# Side-chain substitutions in a nanobody designed against an archaeal KH domain-containing protein

The target was a KH domain-containing protein from Archaea: MAFFKDKTGVSPINCIGVNGSIIFVVESGSAKKAVGQNGEKVKAISSALKKDIKIVERGKTMEDTIEKFIYPIPFNSSKVVKGTLAILLKNPEDRKKLNGNGRKTLRQLRELVKMYHQNVRSVQLL

Starting nanobody, numbered sequentially along the chain: QVQLQESGGGLVQAGGSLRLSCAASGSIGSDSKMGWYRQAPGKQREFVAISHEEIELYAGSVKGRFTISRDNAKNTVYLQMNSLEPEDTAVYYCNVVQNDKSYWGQGTQVTVSA

The predicted pose of the binder on its target:
């Protein structure tokens, strides 16, 4: 992903394509540099690639990554069971926020957590 | 409407065990979420464990020491607490979520002495 580094000064750990979006995974602490002031670096990449761009910092654990990705939505616990990522939300009302827009956020999260569990095929909110 | 009755709390020395029970009144579907939360003095109520269908989730601080189990025929959820530590001292609350409605018990005190 030399293009991303050239435009942002940050080397991505991973690049994940999900339905018209590209998620660039970066080391913790690098997201602000990658986004740029007022998001100008991300906007430039989005225009060049004709895709929605998200920058995500890699967490030390799956739960760290989930926490950062769905911020500010809190959750109590998560587990992968038979290919399903189960997430217990702290506030049940937040299901609407995560189920919105055709579950775009949850599909992105499903692909993102494959960094920790390759066989994840679905996400269930408890 | 669901009413919850916790029992099994008490005073125990560090390293000991307790088993909490929570009986629910009324009809509880097998797809309901039943679980445990706790609140120590001066702290926010925190998640401990939940059982929903075949899924059991635990807070990181209790994983490996606590086991949730459930008897749907008796509408009862249990929390087996082993290797108790003074930091486990709290009021333990039973929680049931059914049809997007949350029900809470009055709580049972667990005190773990050094």
């Amino acid at each position: 992903m030399a293009f991303f580094k050239d435009k942002t000064g940050v080397s991505p750990i991973n690049c994940i394509g999900v339905n018209g979006s590209i998620i660039f995974v970066v080391e913790s602490g690098s997201a602000k540099k990658a986004v740029g002031q007022n998001g100008e670096k991300v906007k430039a990449i989005s225009s060049a690639l004709k895709k929605d761009i998200k920058i995500v910092e890699r967490g030390k654990t799956m739960e760290d990554t989930i926490e950062k990705f769905i911020y500010p939505i809190p959750f109590n616990s998560s587990k992968v069971v038979k290919g399903t990522l189960a997430i217990l939300l702290k506030n049940p009302e937040d299901r609407k926020k995560l189920n919105g827009n055709g579950r775009k956020t949850l599909r992105q999260l499903r692909e993102l957590v494959k960094m920790y569990h390759q066989n994840v095929r679905s996400v269930q909110l408890l | 409407q669901v009413q919850l009755q916790e029992s099994g709390g008490g005073l125990v020395q560090a390293g000991g065990s307790l088993r909490l029970s929570c009986a629910a009144s009324g009809s509880i579907g097998s797809d309901s979420k039943m679980g445990w939360y706790r609140q120590a003095p001066g702290k926010q109520r925190e998640f401990v464990a939940i059982s929903h269908e075949e899924i059991e989730l635990y807070a990181g601080s209790v994983k490996g020491r606590f086991t949730i189990s459930r008897d749907n025929a008796k509408n009862t959820v249990y929390l087996q607490m082993n290797s108790l530590e003074p930091e486990d001292t709290a009021v333990y609350y039973c929680n049931v979520v059914q049809n997007d409605k949350s029900y809470w018990g009055q709580g049972t005190q667990v005190t773990v002495s050094a």

All structures and outcomes below were predicted by modelling, and none was tested by experiment.

## Candidate 1

Ile50→Tyr, Ile55→Val, Leu57→Phe and Tyr58→Leu altered the nanobody's CDR2 loop. Ile50 had rested on target Leu88, Ile55 on Ala86, and Leu57 along strand residues Ser77, Ser78 and Lys79, while Tyr58 formed a backbone hydrogen bond to Ser77. Computed binding went down, and the starting design remained the baseline. The candidate could not be placed reliably on the target, so no contacts were available to explain the loss.

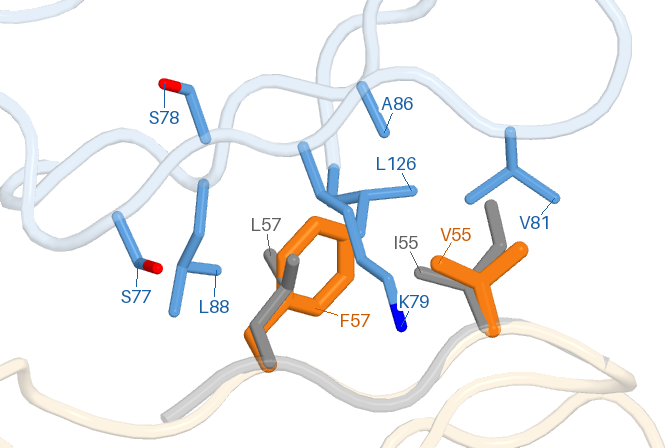
Leu57→Phe and Ile55→Val, laid onto the earlier pose near target Ser77, Lys79, Ala86 and Leu88, with old side chains gray, new ones orange and target residues blue. In every panel, a dashed line is a polar contact in that particular model; the text counts only contacts that most of the models share.

## Candidate 2

Glu56→Gln removed a CDR2 charge that grazed target Lys79, and Leu57→Thr shortened the side chain lying along target Ser77 to Lys79. The pair was predicted to diminish binding sharply. No dependable binding mode emerged. Threonine offers less nonpolar surface than leucine, which may have mattered, as may the loss of an acid near a lysine.

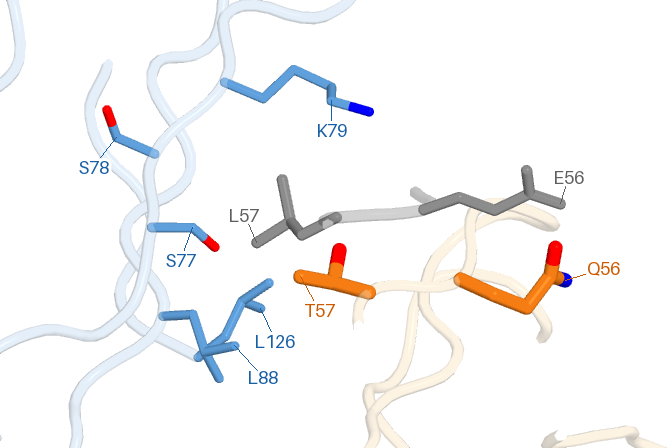
Leu57→Thr and Glu56→Gln beside target Ser77, Ser78 and Lys79.

## Candidate 3

Lys33→Asn, Glu54→Arg, Leu57→Gly and Asp100→Ala spanned all three CDRs. Lys33 had sat near the like charge of target Arg95, Glu54 formed a salt bridge with target Lys82, Leu57 covered the Ser77 to Lys79 stretch, and Asp100 had no persistent partner. This candidate was predicted to bind much more weakly, and its position was uncertain. Deleting the leucine side chain and reversing the charge facing Lys82 were both plausible causes.

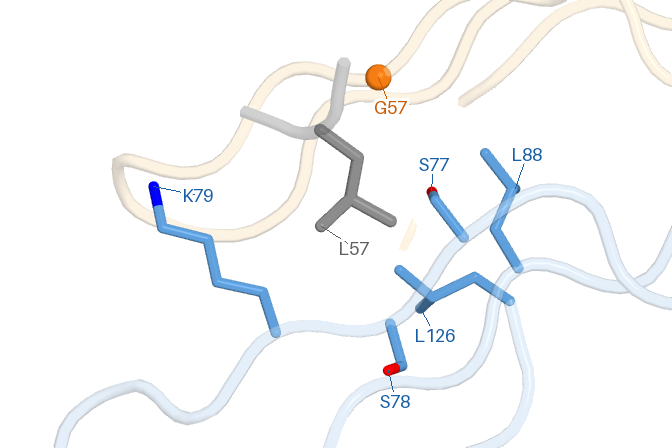
Leu57→Gly near target Ser77, Ser78, Lys79 and Leu88.

## Candidate 4

Ile55→Val trimmed the residue on target Ala86, and Leu57→Trp enlarged the one along target Ser77 to Lys79. Computed binding was essentially unchanged, and the baseline was kept.

The nanobody shifted, with Trp57 extending to target Ala86, Leu88 and Leu126 and Val55 moving onto Lys79 and Val81. Binder Tyr37, His52 and Glu56 gained contacts, and Lys33 left the vicinity of target Arg95. Losing the Glu54 salt bridge and the contact of binder Phe47 with target Ser77 may have offset these gains.

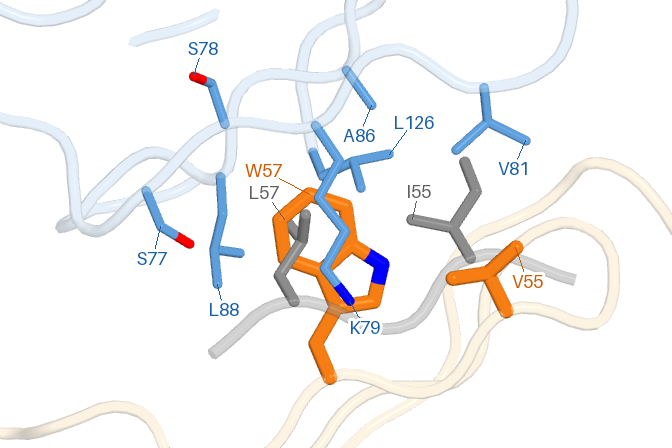
Leu57→Trp and Ile55→Val with target Lys79, Val81, Ala86, Leu88 and Leu126.

## Candidate 5

Leu57→Arg and Tyr58→Arg replaced the residues that lay along target Ser77 to Lys79 and made the backbone hydrogen bond to Ser77. The substitutions were predicted to destabilize the complex severely, and modelling found no convincing placement. Added positive charge probably suited neither target Lys79 nor the nonpolar surface nearby.

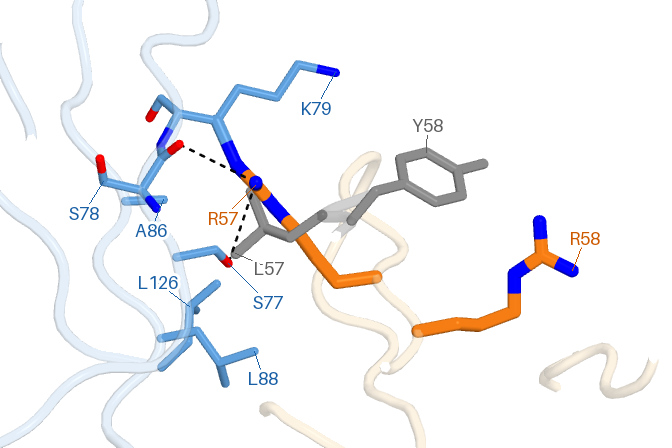
Leu57→Arg and Tyr58→Arg near target Ser77, Lys79 and Leu88.

## Candidate 6

His52→Phe, Glu53→Leu and Leu57→Trp in CDR2 were combined with Asn99→Gly in CDR3. His52 had only brushed target Gln124 and Leu126, Leu57 lay along Ser77 to Lys79, and the other two lacked stable contacts. The combination was predicted to strengthen binding and became the baseline.

In a shifted pose, Phe52 covered target Thr84, Ala86, Gln124 and Leu126, while Trp57 met Ser78, Lys79, Leu88 and Leu126. Leu53 reached target Val81, and Gly99 formed a backbone hydrogen bond to Gln124. Binder Tyr37 and Trp104 settled against target Pro92 and Val97 against Arg95, although Phe47 and Ile55 gave up some contacts. Broader hydrophobic coverage of the strands probably helped, but no single substitution could be credited.

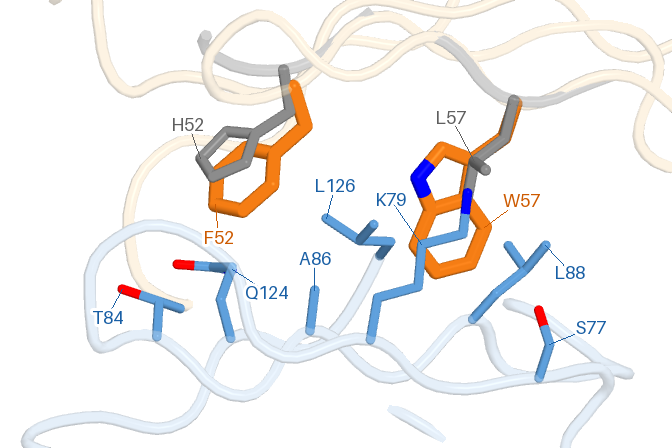
Leu57→Trp and His52→Phe with target Lys79, Thr84, Ala86, Leu88, Gln124 and Leu126, the old binder laid onto the new pose.

## Candidate 7

Leu53→Tyr, Glu54→Gln, Trp57→Asp and Gly99→Leu changed the residues touching target Val81, Lys82, the Leu88 and Leu126 patch, and Gln124, respectively. Computed binding fell steeply, with no trustworthy pose. Exchanging a large ring for a small, charged group beside two leucines was a likely contributor, though the other substitutions could have shared responsibility.

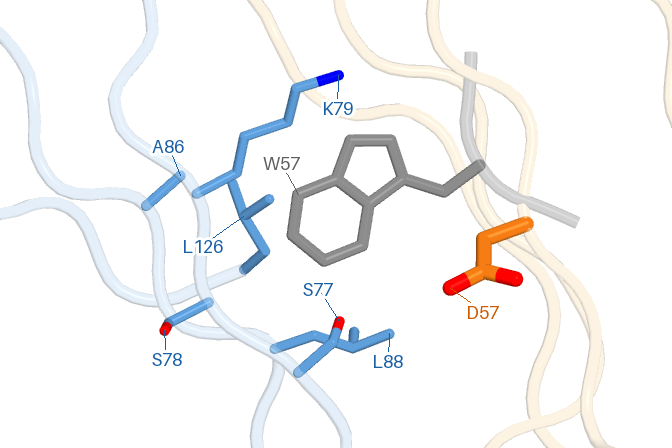
Trp57→Asp near target Lys79, Ala86, Leu88 and Leu126.

## Candidate 8

Lys33→Ala shortened a CDR1 residue that now rested on target Leu126, and Ile55→Val trimmed the one against target Lys79 and Val81. The pair was predicted to boost binding, and both were carried into a new baseline.

Ala33 only skimmed Leu126, and Val55 kept the same partners. Binder Ile50 moved from target Leu88 to Leu126, and binder Tyr37 and Asn95 gained hydrogen bonds to target Arg95. The Glu54 salt bridge and Val97's close contact with that arginine were lost. Removing a long, positive side chain may have eased the approach to Arg95, although its effect was not isolated.

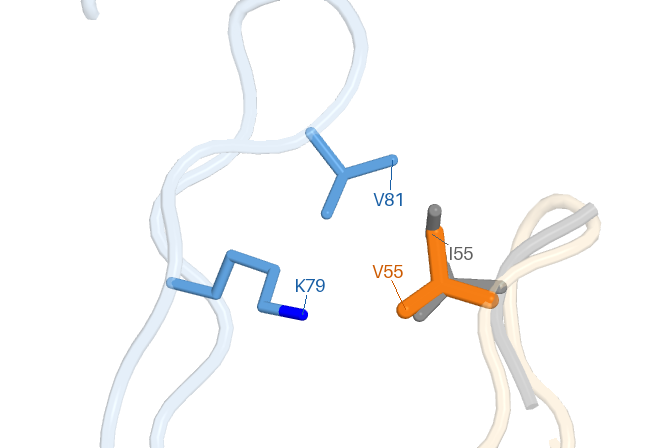
Ile55→Val against target Lys79 and Val81.

## Candidate 9

Ile50→Val accompanied Asn95→Gln, Val97→Leu and Asp100→Gly in CDR3. Ile50 had contacted target Leu126, Asn95 hydrogen-bonded to target Arg95, Val97 lightly touched Arg95, Gln124 and Leu125, and Asp100 lay against target Asn99. The set was predicted to weaken binding.

Gln95 kept the hydrogen bond, and Leu97 pressed on target Arg95 and Leu126. However, Val50 and Gly100 nearly lost their partners, and binder Gly99 no longer bonded to Gln124. These losses apparently outweighed the added packing.

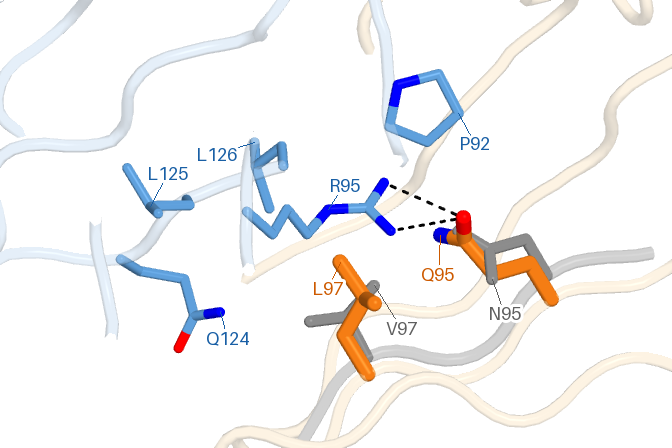
Val97→Leu and Asn95→Gln with target Pro92, Arg95, Gln124 and Leu126.

## Candidate 10

Phe52→Ile and Trp57→Leu removed the rings that together covered target Lys79, Thr84, Ala86, Leu88, Gln124 and Leu126. Val97→Leu and Gly99→His enlarged a loosely engaged residue and the one bonded to Gln124. Computed binding declined.

Ile52 retained only Gln124, and Leu57 scarcely reached Lys79 and Leu126. His99 preserved the backbone bond, Leu97 met target Arg95 and Leu126, and new contacts formed with target Lys82 and Arg103. The smaller aliphatic side chains probably could not replace the rings' coverage.

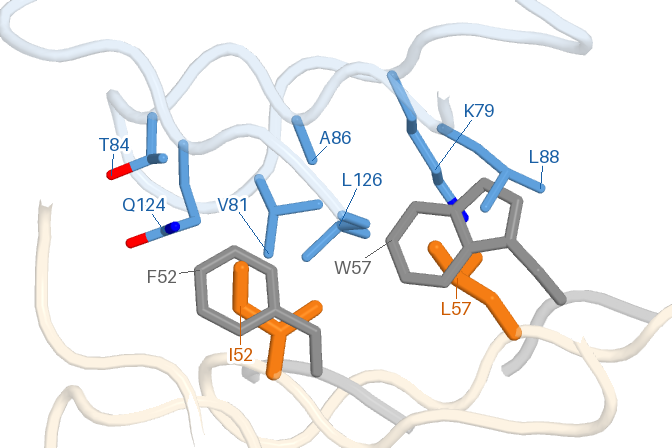
Phe52→Ile and Trp57→Leu with target Lys79, Thr84, Ala86, Leu88, Gln124 and Leu126.

## Candidate 11

Phe52→Thr replaced the ring over target Thr84, Ala86, Gln124 and Leu126. Asn95→Tyr, Gly99→His and Asp100→Ala altered the CDR3 partners of target Arg95, Gln124 and Asn99, respectively. The candidate was predicted to bind more weakly.

Thr52 hydrogen-bonded to Gln124 and touched Leu126 but left Thr84 and Ala86. Tyr95 leaned on target Pro92 and Leu126, His99 disengaged, and neither Tyr95 nor binder Tyr37 bonded to Arg95. New polar contacts, including backbone bonds from Ala100 to target Arg95 and Asn99, seemed insufficient compensation.

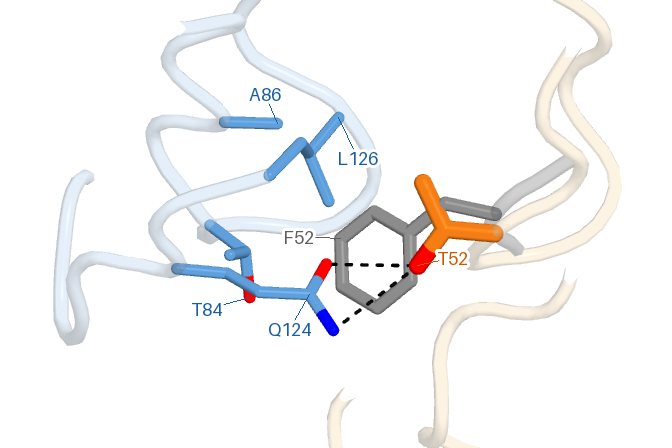
Phe52→Thr with target Thr84, Ala86, Gln124 and Leu126.

## Candidate 12

Leu53→Gln and Val55→Tyr changed two residues resting on target Val81, the second also touching Lys79. Predicted binding stayed about level, and neither was adopted. Gln53 made only glancing contact with Val81 and Lys82, Tyr55 kept the valine's partners, and binder Phe52 extended to Val81. This edge of the interface appeared to tolerate varied side chains.

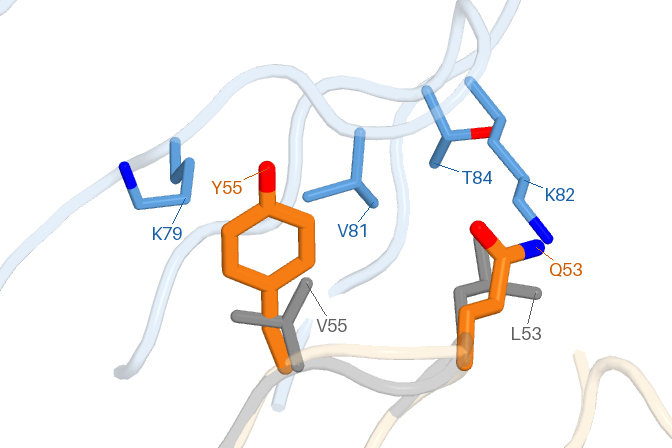
Val55→Tyr and Leu53→Gln beside target Lys79, Val81 and Lys82.

## Candidate 13

Ile50→Tyr enlarged the residue on target Leu126, and Asp100→Asn neutralized the one against target Asn99. Computed binding hardly moved, so the baseline stood. Tyr50 touched target Leu88 and Leu126 and hydrogen-bonded to Arg95, Asn100 kept its contact, and binder Glu54 regained its salt bridge. The contacts did not explain why these additions brought no predicted gain.

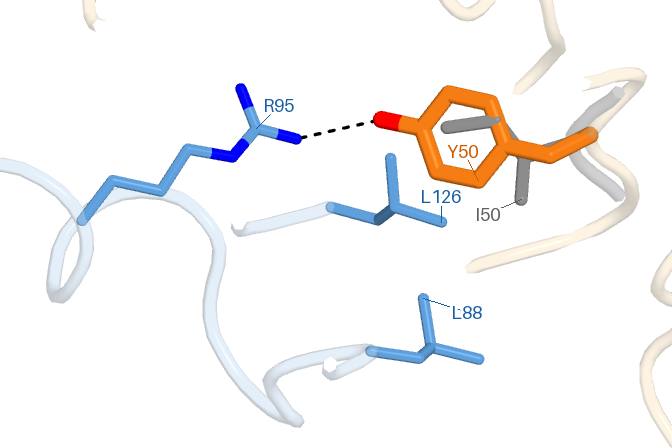
Ile50→Tyr with target Leu88, Arg95 and Leu126.

## Candidate 14

Asn95→Asp added a charge to the hydrogen-bond partner of target Arg95, while Asp100→Asn removed one beside target Asn99. The predicted stability of the complex was little changed, and the baseline was retained. Asp95 formed a salt bridge with the arginine, and Asn100 stayed in place. The cost of stripping water from a carboxylate may have cancelled the extra attraction.

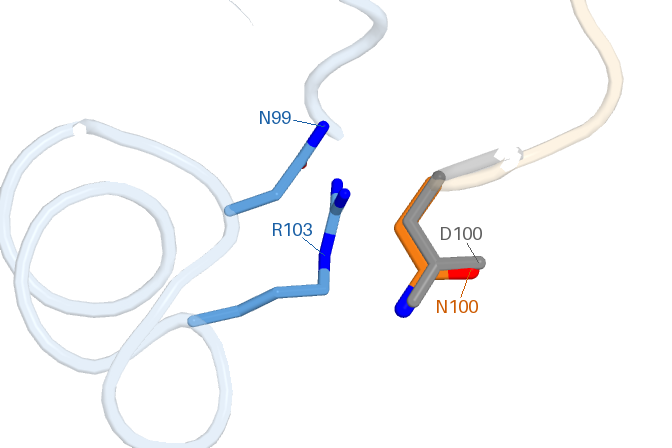
Asp100→Asn near target Asn99 and Arg103.

## Candidate 15

Ile50→Met, Leu53→Trp, Trp57→Tyr and Gly99→Asn were introduced together. Ile50 had touched target Leu126, Leu53 met Val81, Trp57 spanned Lys79, Ala86, Leu88 and Leu126, and Gly99 bonded to Gln124. They were predicted to diminish binding.

Met50 kept Leu126, Trp53 spread to target Lys82 and Thr84, and binder Glu54 and Asp100 gained salt bridges. Tyr57, however, reached only the leucines, and binder Asn99 had no lasting contact. The smaller ring and the missing backbone bond were the likeliest causes.

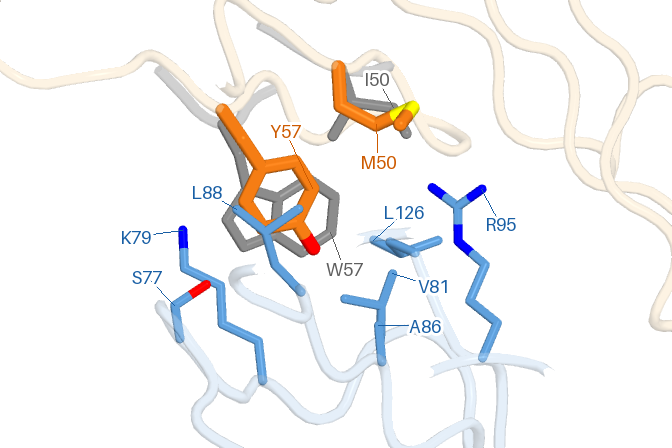
Trp57→Tyr and Ile50→Met with target Lys79, Ala86, Leu88, Arg95 and Leu126.

## Candidate 16

Ala33→Pro and Ile50→Leu changed residues at target Leu126, Leu53→Phe enlarged the partner of target Val81, and Ser102→Phe replaced a CDR3 residue hydrogen-bonded to target Arg95. Computed binding dropped.

Pro33 contacted target Gln124 and Leu126, Leu50 stayed on Leu126, and Phe53 added Lys82. Phe102 lay against Arg95 without a hydrogen bond, and binder Tyr37 lost its bond too. Depriving the arginine of polar partners probably cost more than the packing returned.

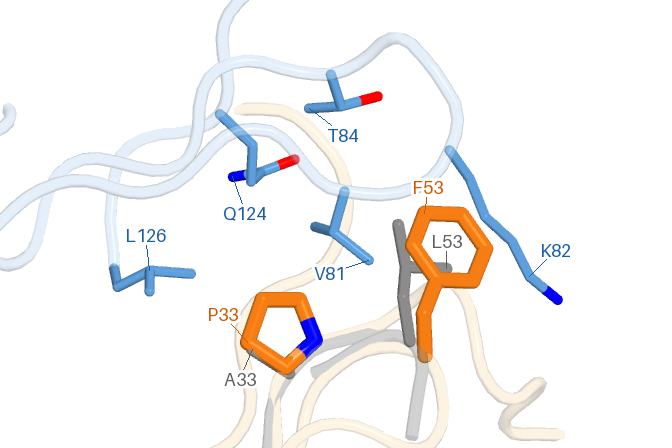
Leu53→Phe and Ala33→Pro with target Val81, Lys82, Gln124 and Leu126.

## Candidate 17

Ala33→Tyr introduced a ring where alanine had skimmed target Leu126, and Leu53→Asn made the partner of target Val81 polar. The pair was predicted to weaken binding substantially.

Tyr33 occupied target Gln124 and Leu126, binder Phe52 lost both, and Trp57 lost target Leu88. Asn53 touched Lys82 instead of Val81. Since a polar glutamine at 53 had been tolerated in candidate 12, crowding of the aromatic core by Tyr33 seemed the likelier cause.

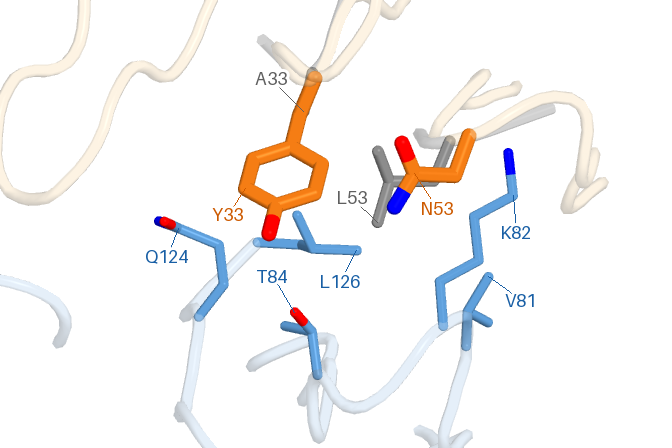
Leu53→Asn and Ala33→Tyr with target Val81, Lys82, Gln124 and Leu126.

## Candidate 18

Ile50→Thr and Phe52→Pro shrank two residues on target Leu126, the second also covering Thr84, Ala86 and Gln124. Val55→Ile and Val97→Ile enlarged those near target Lys79 and Val81 and near Arg95, respectively. The candidate was predicted to bind far more weakly.

Thr50 hardly reached Leu126, Pro52 kept only that residue, and Ile55 kept only Val81. Binder Gly99 lost its bond to Gln124. Ile97 met target Arg95 and Leu126, and binder Asp31, Leu53 and Trp57 gained contacts, but these probably could not make up for the depleted hydrophobic core.

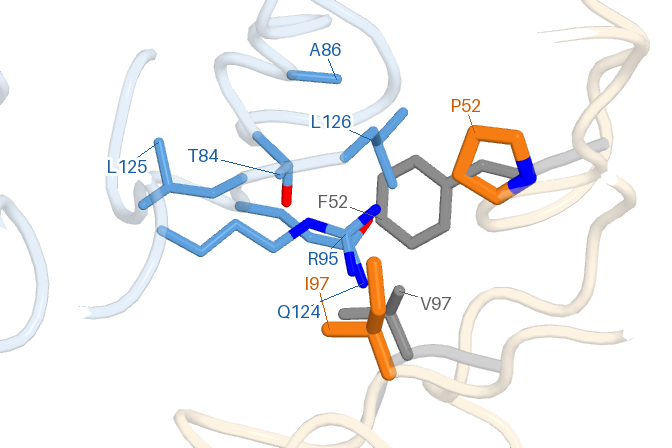
Phe52→Pro and Val97→Ile with target Thr84, Ala86, Arg95, Gln124 and Leu126.

## Final design and preferences of the target

Candidate 8 was the best overall, carrying Lys33→Ala, His52→Phe, Glu53→Leu, Ile55→Val, Leu57→Trp and Asn99→Gly. It was predicted to bind much more tightly than the starting design, with moderate confidence in the modelled interface.

Final sequence: QVQLQESGGGLVQAGGSLRLSCAASGSIGSDSAMGWYRQAPGKQREFVAISFLEVEWYAGSVKGRFTISRDNAKNTVYLQMNSLEPEDTAVYYCNVVQGDKSYWGQGTQVTVSA

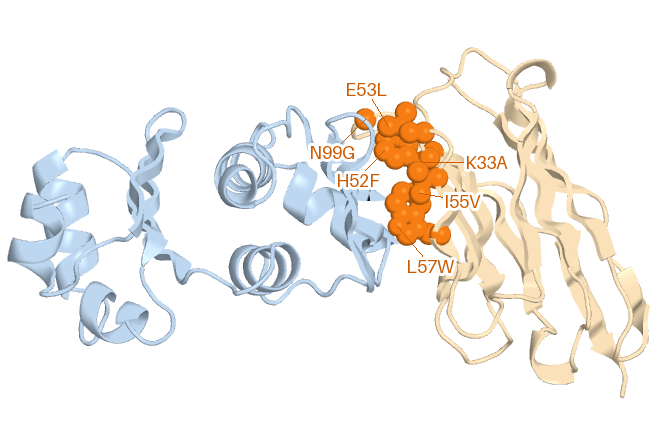
The whole final complex, with the target pale blue, the binder pale orange and side chains that differ from the start shown as orange spheres.

The predictions favored broad aromatic coverage of the target's strands around Ala86, Leu88 and Leu126, supplied by binder Phe52 and Trp57 and supported by Ile50 and Phe47. Every candidate that replaced either new ring fared worse, although each carried other substitutions, and Trp57 with Val55 alone had brought no gain. A small residue at binder position 33 appeared to leave the rings room, while positions 53 and 55, beside target Val81, were more permissive.

On the helical side, the models favored binder Tyr37 and Trp104 against target Pro92, and hydrogen-bonding side chains at 37, 95 and 102 around target Arg95. Glycine at binder position 99 suited a backbone bond to target Gln124. Extra salt bridges brought no evident predicted benefit. The predictions argued against small or charged residues at 57, loss of the ring at 52, bulk at 33, and nonpolar replacements for the partners of target Arg95.